Mutations in a nanobody modelled against a putative bacterial thioesterase

The starting design is a 123-residue nanobody that sits against helices and neighboring loops of its target, a putative thioesterase domain-containing protein from Gammaproteobacteria. All structures and outcomes here are computed, and none has been confirmed by experiment.

Target sequence: MNGQQQQRLQAFSQQAITAIPLLQSMDVRFTAFSDYSLRVDMPLAPNINDKNTGFGGSIVALATTAGWAMLQLLMQGLSRDYQVLIVESHIRYLAPVTANCYALASVTESAMCAFYKMLNQRGSGRMTIQTGIEQDGRQLAVFTGTYKVTQRLPG

Starting nanobody: DVQLVESGGGLVQPGGSLRLSCVASGFTFSDSHVGWVRQAPGKGLEWVSAIYPNGLKVYADSVEGRFAISRDNAKNTLYLQMNRLKPEDTAVYYCAKEYFFDADTGEVSVDIAGQGTQVTVSS

Co-folded model of the target and the binder:
């Protein structure tokens, strides 16, 4: 991640955490962004369940946020108002989260190409993003989210 | 000041080729997605192609396989290679930095574009 991408990620992180109080409560951190992936870190402590492992609701919120934020960051480069909304999601829990974890959202080049084409031709597009929840390099949950992006004219 | 200057248009026969150029200034070209839009006689703007900072290239269905977009970041220049041209490709072609499609009106809107270059495909 180069210095300009770091500055974009930092500015986005400040805006997102200010706009979405739940992200403050979860203490999430946007830690790495590339052309095809976004990493969002989540500490265990504020996100524990009654058994002191990762709360399933926080894990879904983290994964949802990762895909949403990835699209928001991609759309910021287009210098227009966009609305990004999740329309469908699925999660499979594989093992308990027992320490600090992170979400890694990623897309393929072909999916990104198809998405941009639809956005440019119709003003809206859908993207399904696969997001893994990982702890120490081990995948503990698998999430897929389908997001709709709509362009908005500035006035 | 952001400026975009298109060139390379002209009159060609069907099946011919042209290469358009667009010289950009006043912004960080390598960090921007840039593209081509066109306006045929009596019609609104139509999106043609875009190239993104990561090198990803996308094309409208009407031109895919015939047109090739590229950029030279060292020269702040965007290119459009147009092959197998058809009469329906006749339009003014604009290099654009800030364009979007309005789903309600079906029109492309452009905030920052050049003055355009005419491409005419005719027998």
């Amino acid at each position: 991640m180069n210095g300009q991408q770091q500055q974009r990620l930092q500015a986005f992180s400040q805006q997102a955490i200010t706009a979405i109080p739940l992200l403050q409560s979860m203490d999430v951190r946007f830690t790495a962004f590339s052309d095809y992936s976004l990493r969002v870190d989540m500490p265990l402590a504020p996100n524990i369940n009654d058994k002191n492992t990762g709360f399933g609701g926080s894990i879904v919120a983290l994964a949802t946020t990762a895909g949403w934020a990835m699209l928001q960051l991609l759309m910021q480069g287009l210098s227009r108002d966009y609305q990004v909304l999740i329309v469908e999601s699925h999660i499979r829990y594989l093992a308990p989260v027992t320490a600090n974890c992170y979400a890694l959202a990623s897309v393929t080049e072909s999916a990104m190409c198809a998405f941009y084409k639809m956005l440019n031709q119709r003003g809206s597009g859908r993207m399904t993003i696969q997001t893994g929840i990982e702890q120490d390099g081990r995948q503990l949950a698998v999430f897929t989210g389908t997001y709709k992006v709509t362009q908005r004219l500035p006035g | 000041d952001v400026q975009l200057v298109e060139s390379g248009g002209g009159l060609v026969q069907p099946g011919g080729s042209l290469r358009l150029s667009c010289v950009a200034s006043g912004f960080t070209f390598s960090d921007s997605h840039v593209g081509w839009v066109r306006q045929a006689p009596g019609k609104g703007l139509e999106w043609v192609s875009a190239i993104y900072p990561n090198g990803l290239k996308v094309y409208a269905d009407s031109v895919e396989g015939r047109f090739a977009i590229s950029r030279d970041n060292a020269k702040n220049t965007l290119y459009l290679q147009m092959n197998r041209l058809k009469p329906e490709d006749t339009a003014v072609y604009y290099c654009a930095k800030e364009y979007f499609f309005d789903a309600d009106t079906g029109e492309v809107s452009v905030d920052i574009a050049g003055q355009g270059t005419q491409v005419t495909v005719s027998s």

Numbering runs sequentially along each chain and follows no antibody scheme. Binder W47, Y52, L56 and V58 lie along the target helix spanning E109 to R122, and binder D61 and E64 form salt bridges with target K117. In the third binding loop, CDR3, F100 rests on target R80, L153 and P154, while F101 covers target Q121 to G123. Each variant is built on and compared with the incumbent, the best design so far.

Y52L replaces a CDR2 tyrosine that touches target L78 and Y116 and hydrogen bonds to target N120. The calculation disfavors it. No reliable pose emerges, but leucine lacks both the ring and the hydroxyl, and either loss may matter.

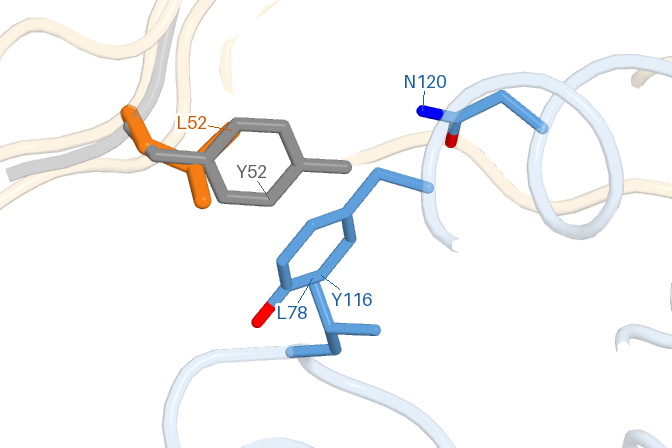
Y52L beside target L78, Y116 and N120, with the old side chain gray, the new one orange and target residues blue. Dashes in these pictures mark polar contacts in a single prediction; the text counts only contacts that most of the models share.

H33Y and Y52I together change the same tyrosine and a CDR1 histidine that contacts target L78 and bonds to the backbone of target G77. The pair is strongly disfavored. Its placement on the target is uncertain, and the cost cannot be divided between the mutations.

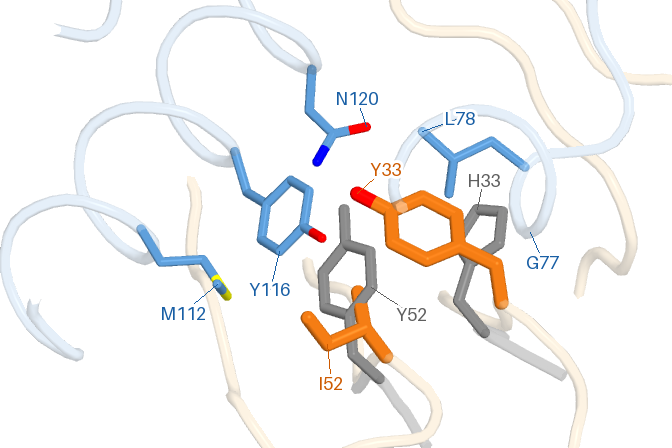
H33Y and Y52I laid onto the earlier pose, near target G77, L78, Y116 and N120.

V58Y enlarges a valine that follows CDR2 and rests against target C113. The calculation disfavors this by a wide margin. There is no dependable pose, though a tyrosine may simply be too large to fit against the helix.

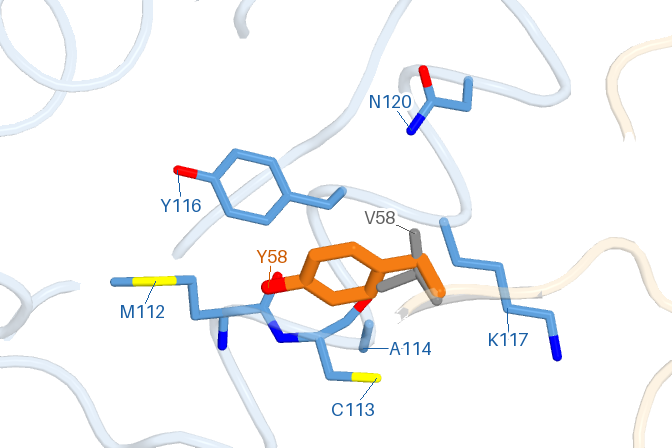
V58Y laid onto the earlier pose, near target C113, Y116 and K117.

D102V removes the charge from a CDR3 residue that touches target L153. It is disfavored, leaving the starting design as incumbent. The complex is too uncertain for its contacts to explain why.

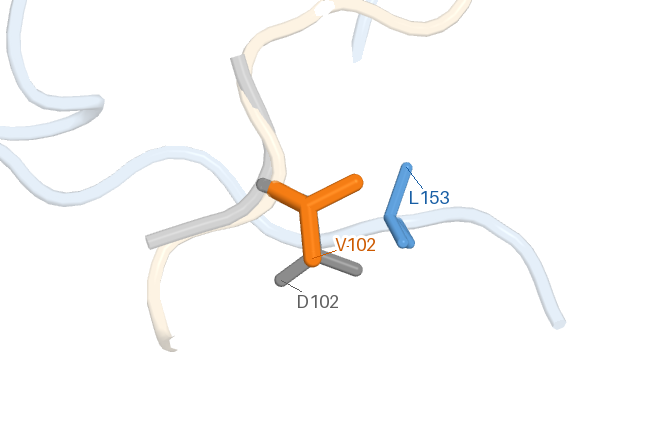
D102V laid onto the earlier pose, beside target L153.

The next variant combines N54F and A103I. In CDR2, N54 touches target D35 and hydrogen bonds to target Y36, while A103 in CDR3 only grazes target R122. The calculation favors the pair, which becomes the incumbent. F54 gives up the hydrogen bond and lies against target D35, M112 and Y116, I103 reaches target G123, and binder F100 trades target L153 for Q151. Added nonpolar contact probably helps, although neither mutation can be credited alone.

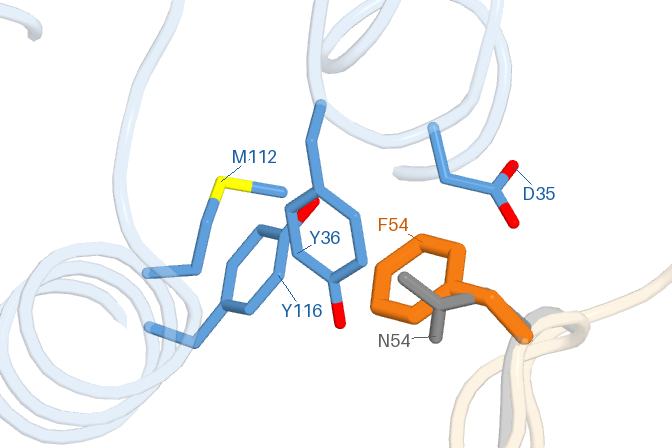
N54F among target D35, Y36, M112 and Y116.

Y52N puts a small amide in place of the tyrosine, which now touches target Y116 and still bonds to N120. This variant is disfavored. Asparagine keeps the contact with target Y116 but appears too short to bond to N120. Binder H33 gains bonds to the target backbone at L74 and Q76, while losses elsewhere include the backbone bond from binder D61 to target Q121.

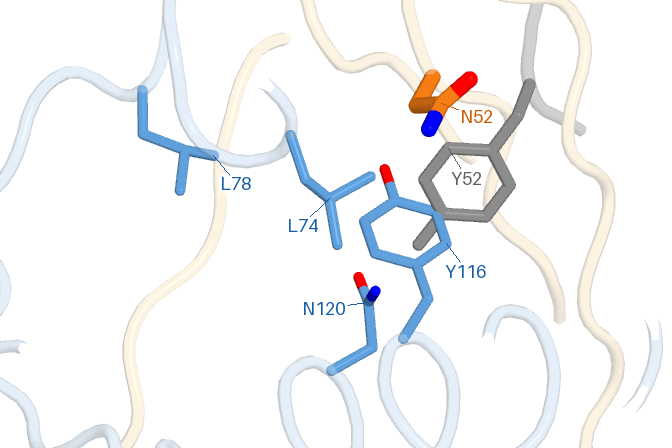
Y52N with target L74, L78, Y116 and N120.

I103V trims one carbon from the isoleucine resting on target G123. It is favored and carried forward. Valine keeps that contact, adds target R152 and forms a backbone-to-backbone hydrogen bond with target Q151. The backbone of binder F101 also bonds to Q151, although binder D111 loses its salt bridge to target R80. The smaller side chain plausibly lets CDR3 settle against the target strand.

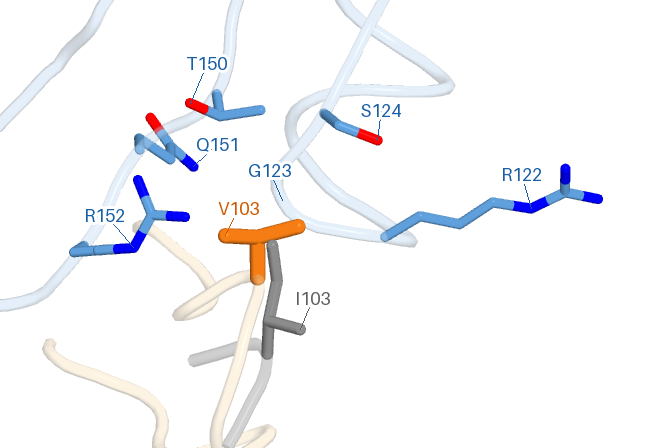
I103V near target G123, Q151 and R152.

L56V and F101H alter two hydrophobic residues. L56 in CDR2 spans target E109, M112, C113 and Y116, and F101 covers target Q121 to G123. The calculation disfavors the combination. V56 reaches only target C113 and Y116, whereas H101 keeps the phenylalanine's contacts and adds bonds to the backbone of target N120 and Q121. Reduced coverage of the helix is a likely cause, but the histidine may also contribute.

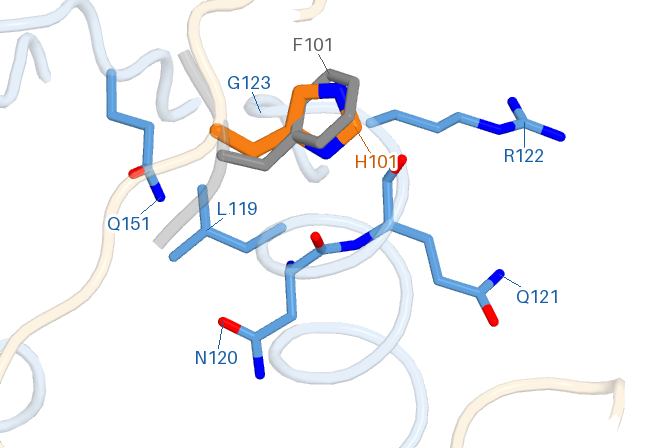
F101H with target N120, Q121, R122, G123 and Q151.

A50T is paired with D102Y. A50, at the start of CDR2, is just within reach of target N120, and D102 now contacts target R152 and bonds to the backbone of target L153. The result is disfavored. T50 remains marginal, and Y102 lies along target Q151 to L153 without the hydrogen bond. That loss may matter, as may binder V58 parting from target Y116 and K117, but the two mutations are not separated.

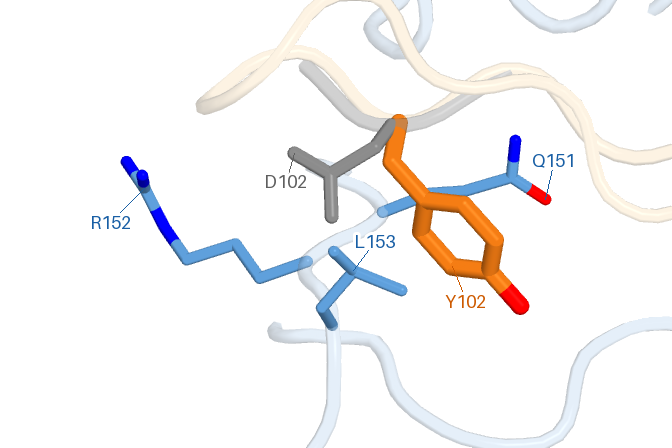
D102Y alongside target Q151, R152 and L153.

D104R reverses the charge of a CDR3 aspartate that forms a salt bridge with target R152. The calculation favors the reversal, making this the incumbent. R104 lies against target L153, and binder V103 gains side contact with target Q151. Better packing may be responsible, but the contacts do not readily explain the gain, since the salt bridge is gone and the arginine sits near the like charge of target R80.

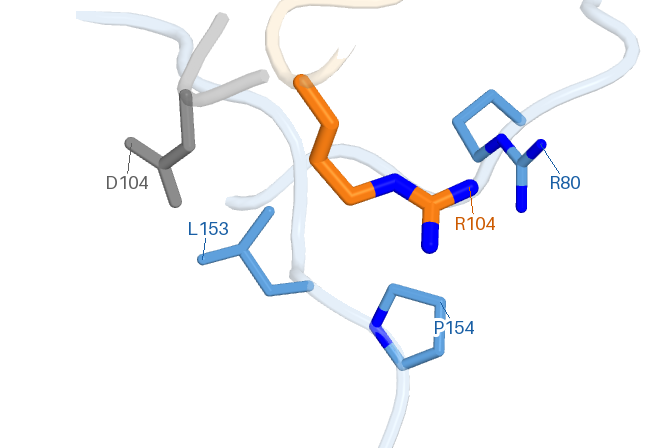
D104R near target R80, L153 and P154, with the old binder laid onto the new pose.

F100Y adds a hydroxyl to the CDR3 ring that rests on target R80. The calculation is essentially indifferent, so the incumbent keeps phenylalanine. Tyrosine makes the same contact, suggesting that the shared ring does the work.

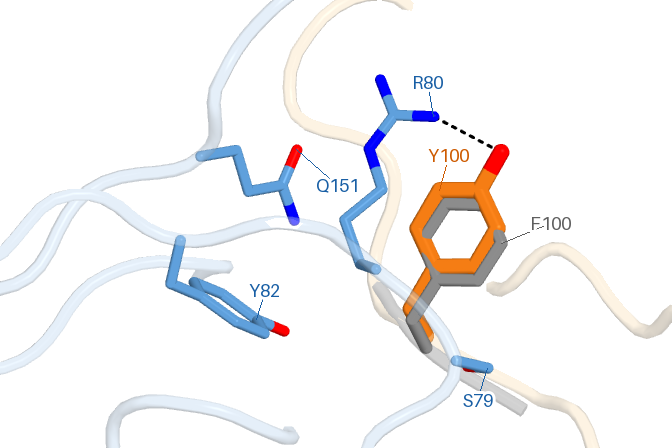
F100Y with target S79, R80, Y82 and Q151.

E98A and Y99T shrink adjacent residues at the start of CDR3, where E98 touches target S79 and the backbone of Y99 bonds to it. Together they are heavily disfavored. No trustworthy pose results; one or both original side chains may support the shape of the loop.

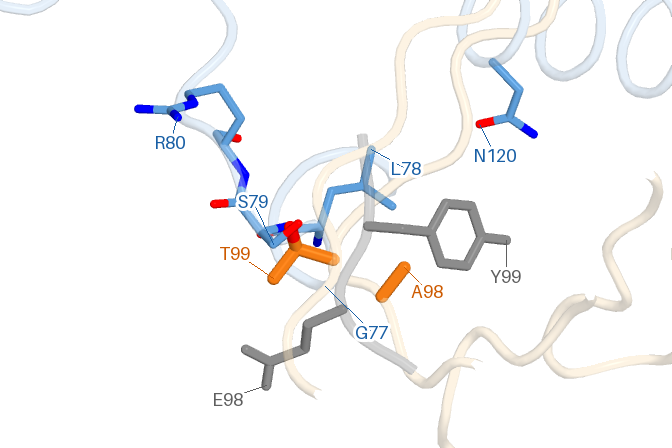
E98A and Y99T laid onto the earlier pose, near target L78, S79 and R80.

Y52R offers a long, charged side chain where tyrosine meets target Y116 and N120. The calculation strongly disfavors it. The binder cannot be placed with confidence, but the results with leucine, asparagine and arginine all fit a site that prefers an aromatic ring tipped with a hydrogen-bonding group.

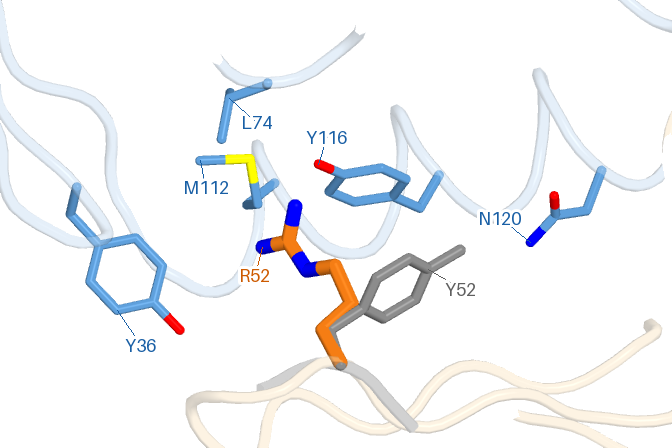
Y52R laid onto the earlier pose, near target M112, Y116 and N120.

D31E lengthens a CDR1 aspartate that bonds to target Q4 in the starting design but only brushes it in the incumbent. It is neither clearly favored nor disfavored, and is not kept. Glutamate makes equally faint contact, as might be expected at the edge of an interface.

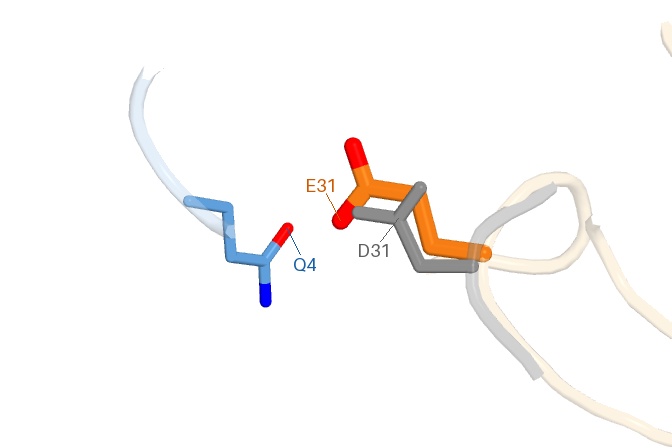
D31E beside target Q4.

V103Y places a large ring where valine touches target G123 and Q151 and bonds to the latter through its backbone. The mutation is disfavored. Tyrosine still touches target Q151 but loses G123 and the hydrogen bond. As isoleucine also lacks this bond, extra bulk probably holds the loop away from the strand.

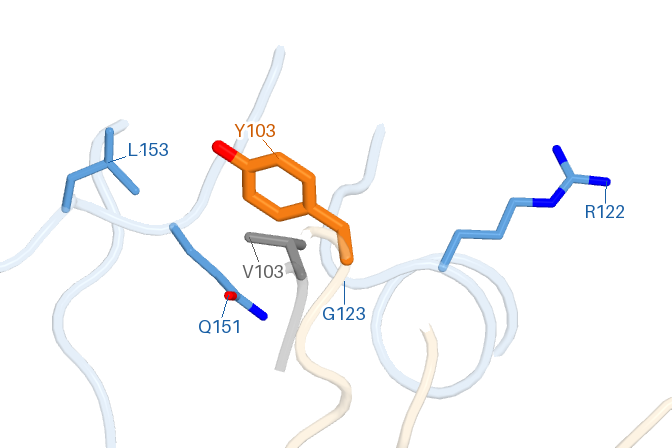
V103Y near target R122, G123, Q151 and L153.

The best design overall carries N54F, A103V and D104R. The calculation strongly favors it over the starting design, and its interface is predicted with confidence.

Final nanobody: DVQLVESGGGLVQPGGSLRLSCVASGFTFSDSHVGWVRQAPGKGLEWVSAIYPFGLKVYADSVEGRFAISRDNAKNTLYLQMNRLKPEDTAVYYCAKEYFFDVRTGEVSVDIAGQGTQVTVSS

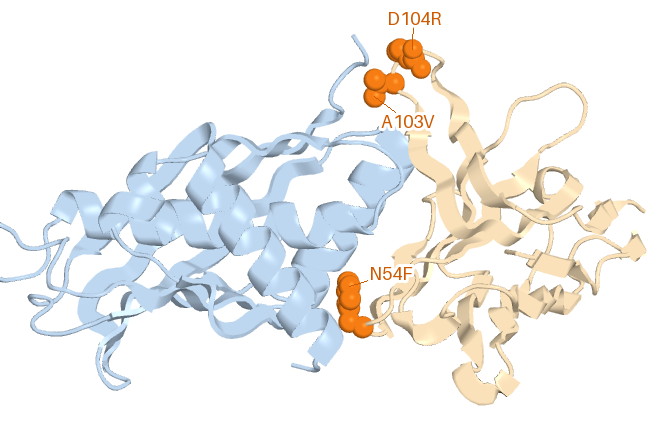
The final complex, with the target pale blue, the binder pale orange and the side chains changed by N54F, A103V and D104R as orange spheres.

The predictions favor a binder that covers the target helix around Y116 with aromatic and aliphatic side chains. On the binder, this means tyrosine at 52 to reach target N120 and a compact residue such as valine at 58. Phenylalanine at 54 and leucine at 56 suit the same surface, though their evidence comes from paired mutations. Binder W47, and the acidic D61 and E64 facing target K117, also carry the modelled interface but are never varied.

In CDR3, the predictions favor an aromatic ring at 100 against target R80, phenylalanine at 101 over the end of the helix, a small branched residue at 103 that allows backbone bonding to target Q151, and arginine over aspartate at 104. They argue against replacing binder Y52, putting tyrosine at 58 or 103, exchanging D102 for a hydrophobic residue, or shrinking E98 and Y99 together.